User: The target is a four-helix bundle copper-binding protein from Haloarcula. Where does this nanobody sit on it?

Target: MSQPLTDAAHLSERERECLELCRHAVEVCEWCADECAGLDGMTECVRHCRDVTDVASLHCKLLARGSAHREALAGLCATVCRQCAEECRQHDHDHCRACAEVLSECAEACESMVK

Starting nanobody: QVQLVESGGGLVQAGGSLRLSCAASGSTVSDYVIGWYRQAPGKQREVVATSFTDDFTFYADSVKGRFTISRDNDKNTVDLQMNNLKPEDTADYYCRALERGGGLNAKKYWGQGTQVTVSS

In silico complex, binder last:
Amino acid sequence: MSQPLTDAAHLSERERECLELCRHAVEVCEWCADECAGLDGMTECVRHCRDVTDVASLHCKLLARGSAHREALAGLCATVCRQCAEECRQHDHDHCRACAEVLSECAEACESMVK
Amino acid sequence: QVQLVESGGGLVQAGGSLRLSCAASGSTVSDYVIGWYRQAPGKQREVVATSFTDDFTFYADSVKGRFTISRDNDKNTVDLQMNNLKPEDTADYYCRALERGGGLNAKKYWGQGTQVTVSS
């Protein structure tokens, strides 16, 4: 995600951390889904990774522009990140392990945004 | 469309170092997730290191602390510095570019590979 200089001016430190972790979640999930393509038994992992990519991308956009809906979306983002991390942990691949670690951090940050 | 050319492979003694370079043309490396992969004889190709952005990287457990991936947007390269090499690192090393945001249809581009042999 390239949300450059304008998004820092209104974001709290917690929000900036969440934005950065959501950007990482998008990148790692796109990569993880690609690594899983063609591997047997990874269909659910791909589905979860794609859900994270879609929701976290939107969350980054809403955070960057200070949308009134950003807290509600943070709840969904935390949910999809945790579900994807749980799915990734069921598989013994380096990319799945990396994905689960990033998504657990992202979910925690998104949960801190929900009041 | 990006074209990738690897260089820097060769024969090195255990404990030595090599620097592999992946030079891109036709597009900028900043548009891609760039990774180094390796394939030893009789083994499946495996990811070694992935650069998502300048400051967000992944390393396989087998190379953490020994290998460093880095981008140079001015030279349009992605390098893999390999230190404290072991015979187990012997493989063909490949650079791969993965298109960002392409979803299920994301295009992938591979270099031709460069051979690394680590002798004991």
């Amino acid at each position: 995600m390239s949300q450059p200089l304008t998004d820092a001016a209104h974001l709290s430190e917690r929000e900036r951390e969440c934005l950065e972790l959501c950007r990482h979640a998008v990148e790692v999930c796109e990569w993880c889904a690609d690594e899983c393509a063609g591997l047997d038994g990874m269909t659910e992992c791909v589905r979860h990774c794609r859900d994270v990519t879609d929701v976290a991308s939107l969350h980054c956009k809403l955070l960057a522009r200070g949308s009134a809906h950003r807290e509600a979306l943070a709840g969904l983002c935390a949910t999809v990140c945790r579900q994807c991390a749980e799915e990734c942990r069921q598989h013994d691949h380096d990319h799945c392990r990396a994905c689960a670690e990033v998504l657990s951090e992202c979910a925690e940050a998104c949960e801190s945004m929900v009041k | 469309q990006v074209q990738l050319v690897e260089s820097g492979g060769g024969l090195v003694q255990a404990g030595g170092s090599l620097r592999l370079s992946c030079a891109a043309s036709g597009s900028t490396v900043s548009d891609y997730v760039i990774g180094w992969y390796r394939q030893a004889p009789g083994k499946q190709r495996e990811v070694v290191a992935t650069s998502f952005t300048d400051d967000f990287t992944f390393y396989a457990d087998s190379v953490k602390g020994r290998f460093t991936i880095s981008r140079d947007n001015d030279k349009n390269t992605v390098d893999l510095q390999m230190n404290n090499l072991k015979p187990e690192d012997t493989a063909d090393y490949y650079c791969r570019a993965l298109e960002r945001g392409g979803g299920l249809n994301a295009k992938k581009y591979w270099g031709q590979g460069t051979q690394v042999t680590v002798s004991s």

Reply: It covers a helical face carrying target Trp31 and the acidic Glu27, Glu30, Asp34 and Glu35. All structures and binding outcomes here are computed, not measured. Numbering runs sequentially along each chain, without an antibody scheme, and mutations are always in the binder. Each variant is compared with the parent sequence, meaning the best design so far.

User: What does p.Phe52Leu + p.Phe58Asn + p.Leu98Ile + p.Gly103Phe do?

Reply: Predicted affinity is far lower, and no reliable binding mode emerges. In the parent sequence, Phe52 and Phe58 of CDR2 and Leu98 of CDR3 all rest against target Trp31, while binder Gly103 grazes target Arg50. Losing aromatic cover on the tryptophan may be costly, but no mutation can be singled out.

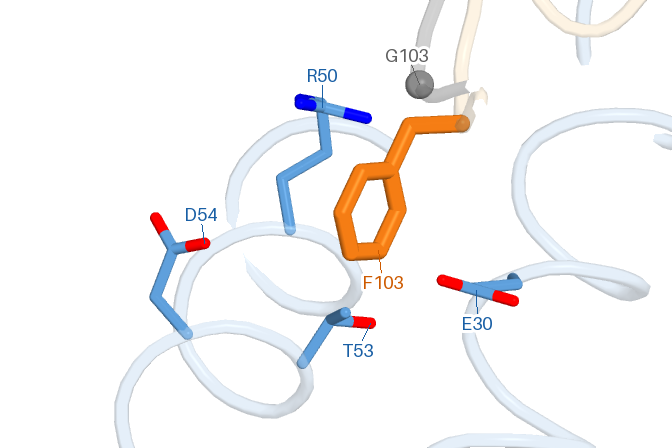
Position 103 with p.Gly103Phe overlaid on the parent pose, old residue gray and new orange, with target Glu30, Arg50 and Thr53 in blue. Throughout, dashed lines are the polar contacts of just the one model drawn; some don't hold up in repeat predictions, and the text doesn't count them.

User: And p.Leu98Arg + p.Gly101Tyr, in CDR3?

Reply: This variant is predicted to bind more tightly and becomes the parent sequence. Leu98 lies against target Trp31 and Asp34, whereas Arg98 forms salt bridges with target Glu30 and Asp34, plausibly suiting this acidic patch despite target Arg50 nearby. Tyr101 meets target Val26, and backbone hydrogen bonding to Glu30 shifts from binder Gly101 to Gly102 and Gly103. Binder Leu104 loses its contact with Arg50.

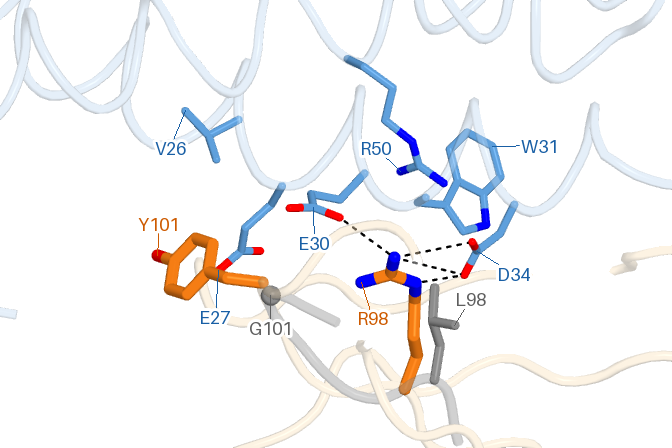
The mutations p.Leu98Arg + p.Gly101Tyr beside target Val26, Glu30, Trp31 and Asp34.

User: How about p.Arg98Lys + p.Gly102Val?

Reply: Predicted affinity is essentially unchanged, so the parent sequence stays. Lys98 keeps the salt bridge to target Glu30 but not to Asp34. Binder Val102 loses glycine's backbone bond to Glu30, and binder Thr53 lets go of target Glu27. The contacts do not explain why these losses cost so little.

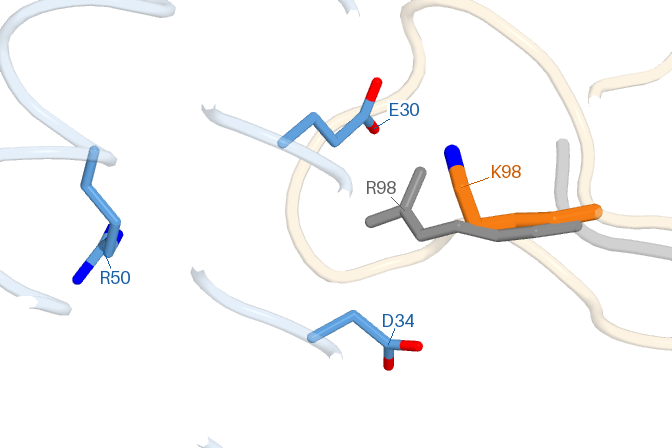
A close-up of p.Arg98Lys with target Glu30, Asp34 and Arg50.

User: What happens with p.Gly102Ala + p.Gly103Ser?

Reply: It underperforms badly in silico. Both CDR3 positions give up their backbone hydrogen bonds to target Glu30 and now only brush it, with Ser103 also skimming target Arg50. Perhaps the loop shifts and these small side chains offer little in return.

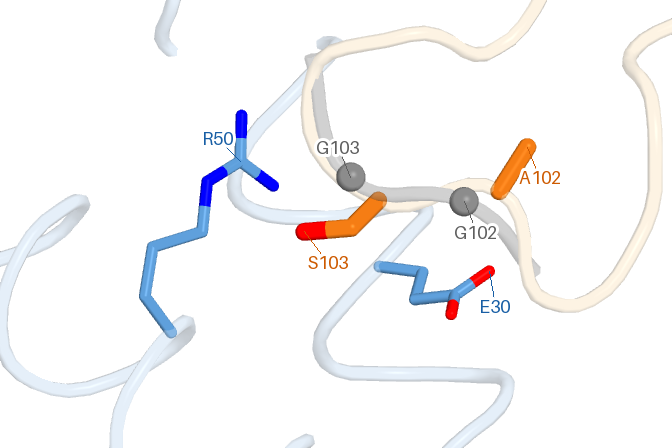
The mutations p.Gly102Ala + p.Gly103Ser near target Glu30 and Arg50.

User: And p.Phe52Arg + p.Phe56Asn + p.Gly102Trp + p.Gly103Glu?

Reply: This is expected to be a much weaker binder, with no dependable placement on the target. In the parent sequence, Phe52 covers target Glu27, Val28 and Trp31, Phe56 lies against target His24 and Val102, and the glycines bond to target Glu30. Replacing rings with polar groups could hurt, as could bringing a glutamate toward Glu30.

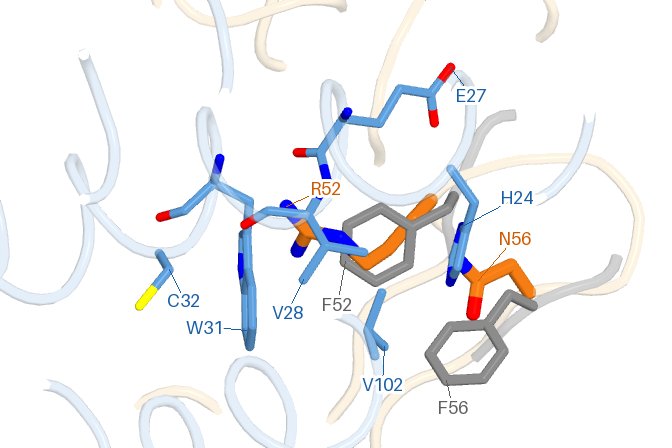
An overlay of p.Phe52Arg + p.Phe56Asn on the parent pose, with target His24, Glu27, Val28 and Trp31.

User: What about p.Phe52Tyr + p.Arg98Phe?

Reply: It is predicted to bind far more weakly, and its position is too uncertain to assign contacts. Tyrosine adds a hydroxyl to the ring lying against target Val28 and Trp31, while phenylalanine cannot make Arg98's salt bridges. Either could contribute.

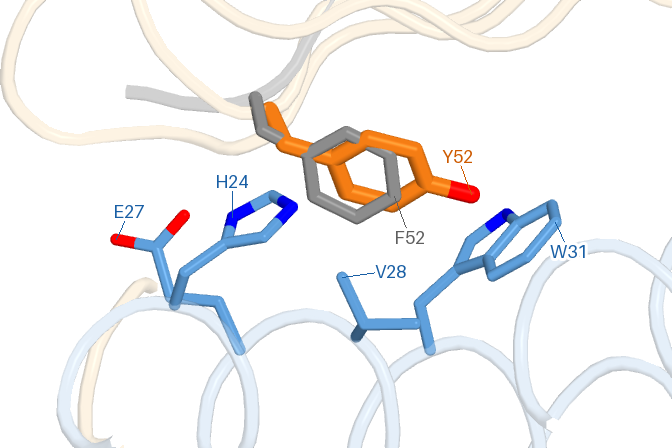
The mutation p.Phe52Tyr superimposed on the parent pose beside target Glu27, Val28 and Trp31.

User: What does p.Thr50Tyr do alone?

Reply: Predicted affinity is much lower. Thr50, in CDR2, both touches target Trp31 and hydrogen-bonds to it; tyrosine keeps the contact but loses the bond. Binder Val47 also parts from target Glu35, and binder Phe58 from target His95, suggesting that the larger side chain disturbs its neighbours' fit.

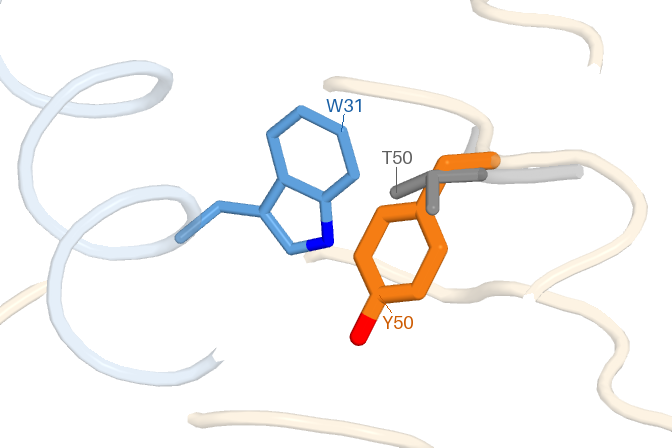
A close-up of p.Thr50Tyr with target Trp31.

User: How does p.Arg98Phe + p.Tyr101Gly fare?

Reply: The variant underperforms in silico. Phe98 still lies against target Glu30 and Asp34 but cannot pair with their charges. Gly101 trades tyrosine's contact with target Val26 for a backbone bond to Glu30, while binder Gly102 and Gly103 lose theirs. Much of the earlier CDR3 rearrangement is thus undone.

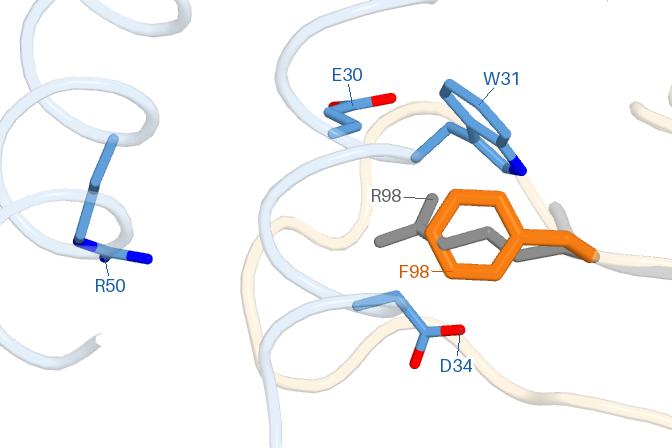
The mutation p.Arg98Phe among target Glu30, Trp31, Asp34 and Arg50.

User: And p.Gly103Phe alone?

Reply: It is expected to be a stronger binder and is carried forward. The backbone bond to target Glu30 survives, and the ring settles against target Glu30, Ala33, Val46, Cys49, Arg50 and Thr53, probably burying nonpolar surface that glycine leaves open. Binder Leu104 also reaches Ala33, and binder Arg98 is no longer close to the like-charged Arg50. The first variant contains this mutation too, showing how a combination can hide a useful change.

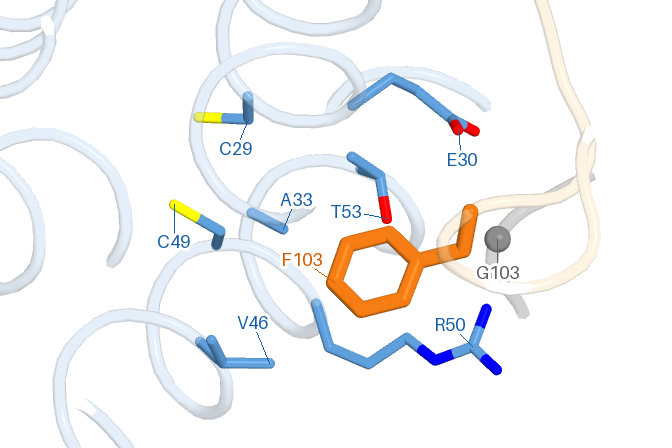
A close-up of p.Gly103Phe with target Glu30, Ala33, Val46, Cys49, Arg50 and Thr53.

User: What about p.Ser30Asp + p.Val33Thr, in CDR1?

Reply: It performs about equally in silico and is not adopted. Binder position 30 has no lasting target contact with either residue, and Thr33 loses only valine's faint touch on target Glu27. A salt bridge from binder Arg96 to target Glu35 also disappears, without evident cost.

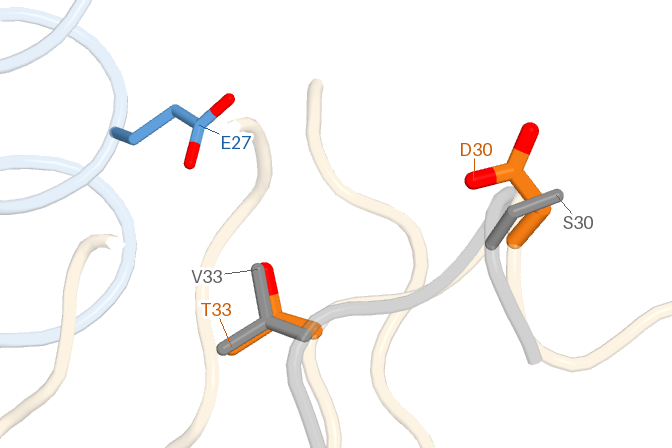
The mutations p.Ser30Asp + p.Val33Thr, shown with target Glu27.

User: What does p.Phe52Ser do?

Reply: Predicted affinity is far lower, and the nanobody finds no convincing placement. Serine is small and polar, so it presumably cannot replace the ring spanning target Glu27, Val28 and Trp31. With nothing else mutated, this variant isolates the importance of Phe52.

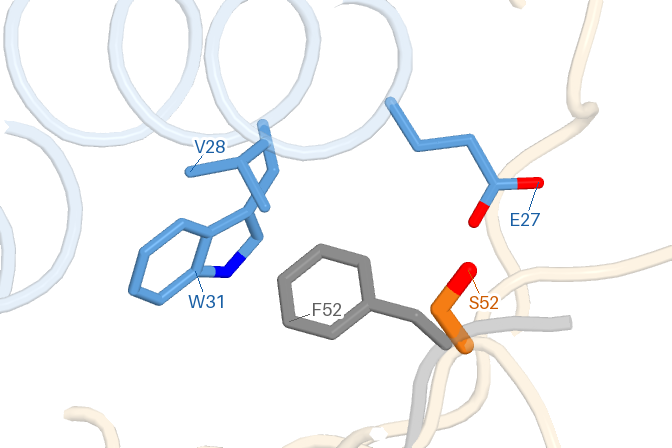
An overlay of p.Phe52Ser on the parent pose, with target Glu27, Val28 and Trp31.

User: And p.Phe52Leu + p.Arg96Met?

Reply: This one is predicted to bind more weakly. Leu52 holds on to target Val28 and Trp31 but not Glu27, and Met96, in CDR3, forfeits arginine's salt bridges to target Asp34 and Glu35. Binder Tyr101 gains a hydrogen bond to Glu27, but binder Thr53 stops bonding there, and binder Arg98 loses its bridge to Asp34. Leucine may partly stand in for the ring, though the mutations' effects cannot be separated.

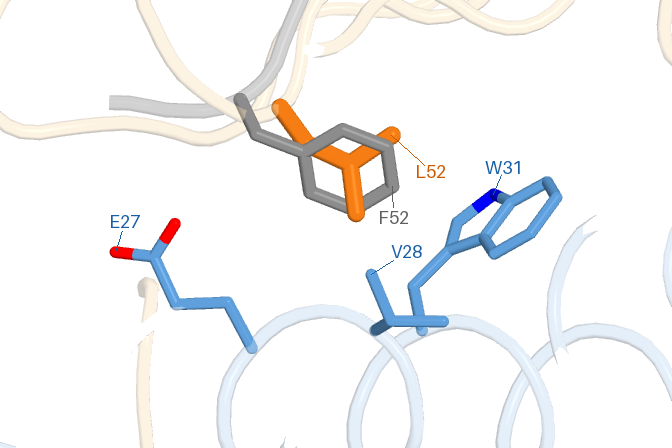
The mutation p.Phe52Leu beside target Glu27, Val28 and Trp31.

User: How about p.Thr53Asn + p.Asp55Asn + p.Tyr101Gly + p.Phe103Gly?

Reply: It underperforms by a wide margin in silico. In CDR2, Asn53 loses threonine's hydrogen bonds to target Glu27, while position 55 has no persistent contact either way. Gly101 bonds to target Glu30 instead of covering Val26, and Gly103 merely grazes target Arg50. Removing Phe103 probably explains part of the drop, given its predicted benefit alone.

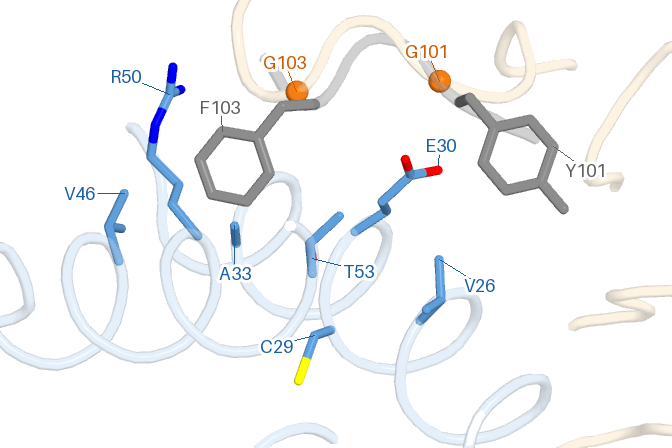
The mutations p.Tyr101Gly + p.Phe103Gly with target Val26, Glu30, Ala33, Val46 and Arg50.

User: What happens with p.Thr53Asp + p.Asp54Arg + p.Phe56Lys + p.Leu104Gln?

Reply: Predicted affinity is higher, making this the parent sequence. Binder Asp54 sits against target His24 and near the like-charged Glu27; Arg54 instead forms a salt bridge with target Glu20, although target Arg23 is close. Binder Asp53 keeps only the backbone bond to Glu27. Lys56 retains His24, which binder Phe52 now also touches, but loses target Val28 and Val102, and Gln104 leaves target Ala33. Better charge matching may outweigh the lost packing, but no mutation is isolated.

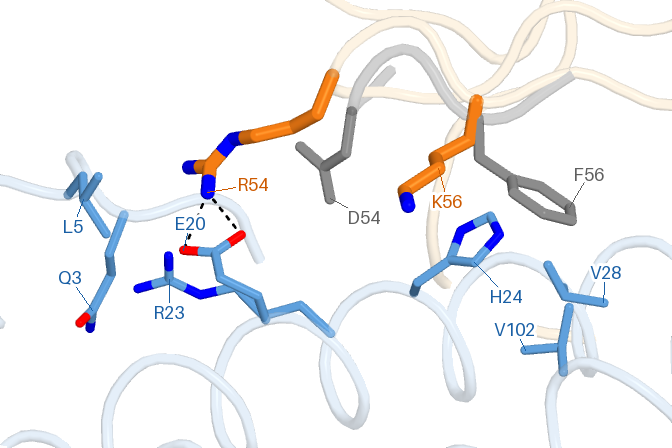
A close-up of p.Asp54Arg + p.Phe56Lys with target Glu20, Arg23, His24 and Val28.

User: And p.Phe52Gly + p.Tyr101Arg?

Reply: A much weaker binder is expected, with no trustworthy model of the complex. Glycine removes the ring lying across target His24, Glu27, Val28 and Trp31, while arginine replaces the tyrosine touching target Met1 and Val26. The earlier serine variant suggests that losing Phe52 could be enough.

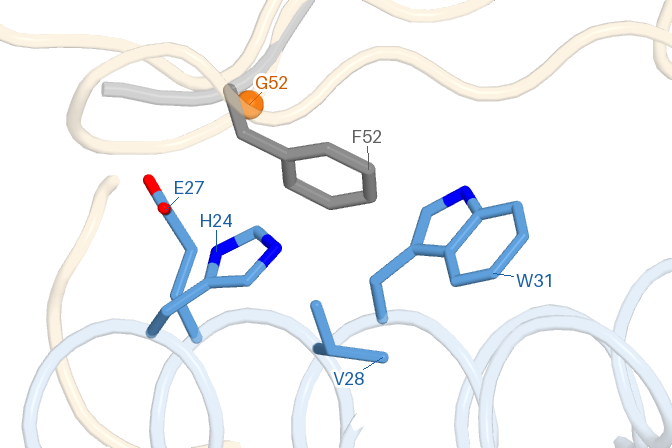
The mutation p.Phe52Gly overlaid on the parent pose, with target His24, Glu27, Val28 and Trp31.

User: What about p.Lys56Ser + p.Phe58Ile + p.Gly102Ala + p.Phe103Tyr?

Reply: It is predicted to bind far more weakly. Binder Ala102 and Tyr103 keep their backbone bonds to target Glu30, but of phenylalanine's broad patch, tyrosine covers only target Thr53, perhaps because its hydroxyl is hard to bury. Ile58 keeps target Trp31 and Ala98 while exchanging Asp94 and His95 for Val28. Ser56 hydrogen-bonds to target His24 instead of lying against it, and binder Arg96 loses its bridge to target Asp34. The cost may be shared.

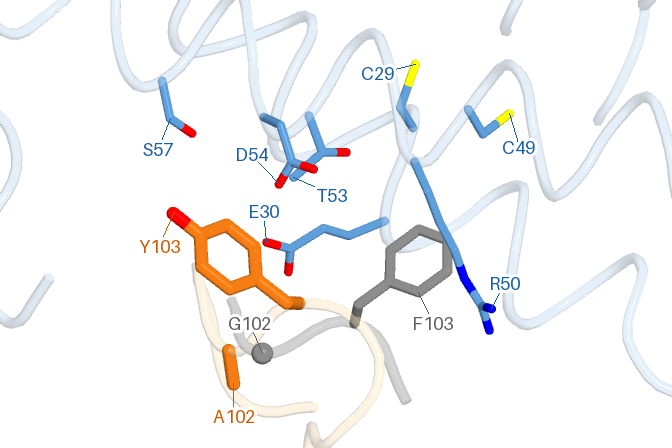
The mutations p.Gly102Ala + p.Phe103Tyr near target Glu30, Cys49, Arg50 and Thr53.

User: Which design is best overall?

Reply: It is the one carrying p.Thr53Asp + p.Asp54Arg + p.Phe56Lys + p.Leu98Arg + p.Gly101Tyr + p.Gly103Phe + p.Leu104Gln. Its predicted affinity is far higher than the starting nanobody's, and its interface is modelled with confidence.

Final sequence: QVQLVESGGGLVQAGGSLRLSCAASGSTVSDYVIGWYRQAPGKQREVVATSFDRDKTFYADSVKGRFTISRDNDKNTVDLQMNNLKPEDTADYYCRARERYGFQNAKKYWGQGTQVTVSS

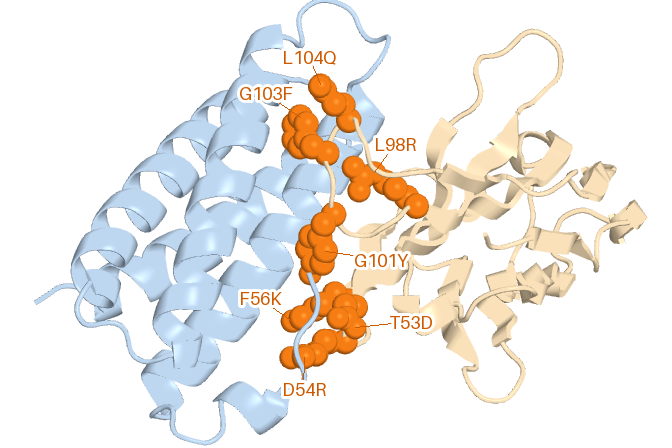
The whole final complex, target pale blue and binder pale orange, with side chains that differ from the start as orange spheres.

User: So what does this target want from a binder?

Reply: The predictions favor aromatic packing bordered by positive charge. Around target Trp31, they favor phenylalanine at binder position 52, a small hydrogen-bonding threonine at 50 and, less certainly, phenylalanine at 58. In CDR3, they favor Phe103 against target Ala33, Val46 and Cys49, with the loop backbone bonded to target Glu30.

The target's acidic residues pair with binder Arg54, Arg96, Arg98, Arg100 and Lys108. However, support for Arg54, Arg96 and Arg98, as for Tyr101, comes from combined mutations, and Arg100 and Lys108 are never varied. The predictions argue against a small polar residue at binder position 52, a bulky ring at 50, and combinations that strip Phe103 or remove the positive charge at 96 or 98.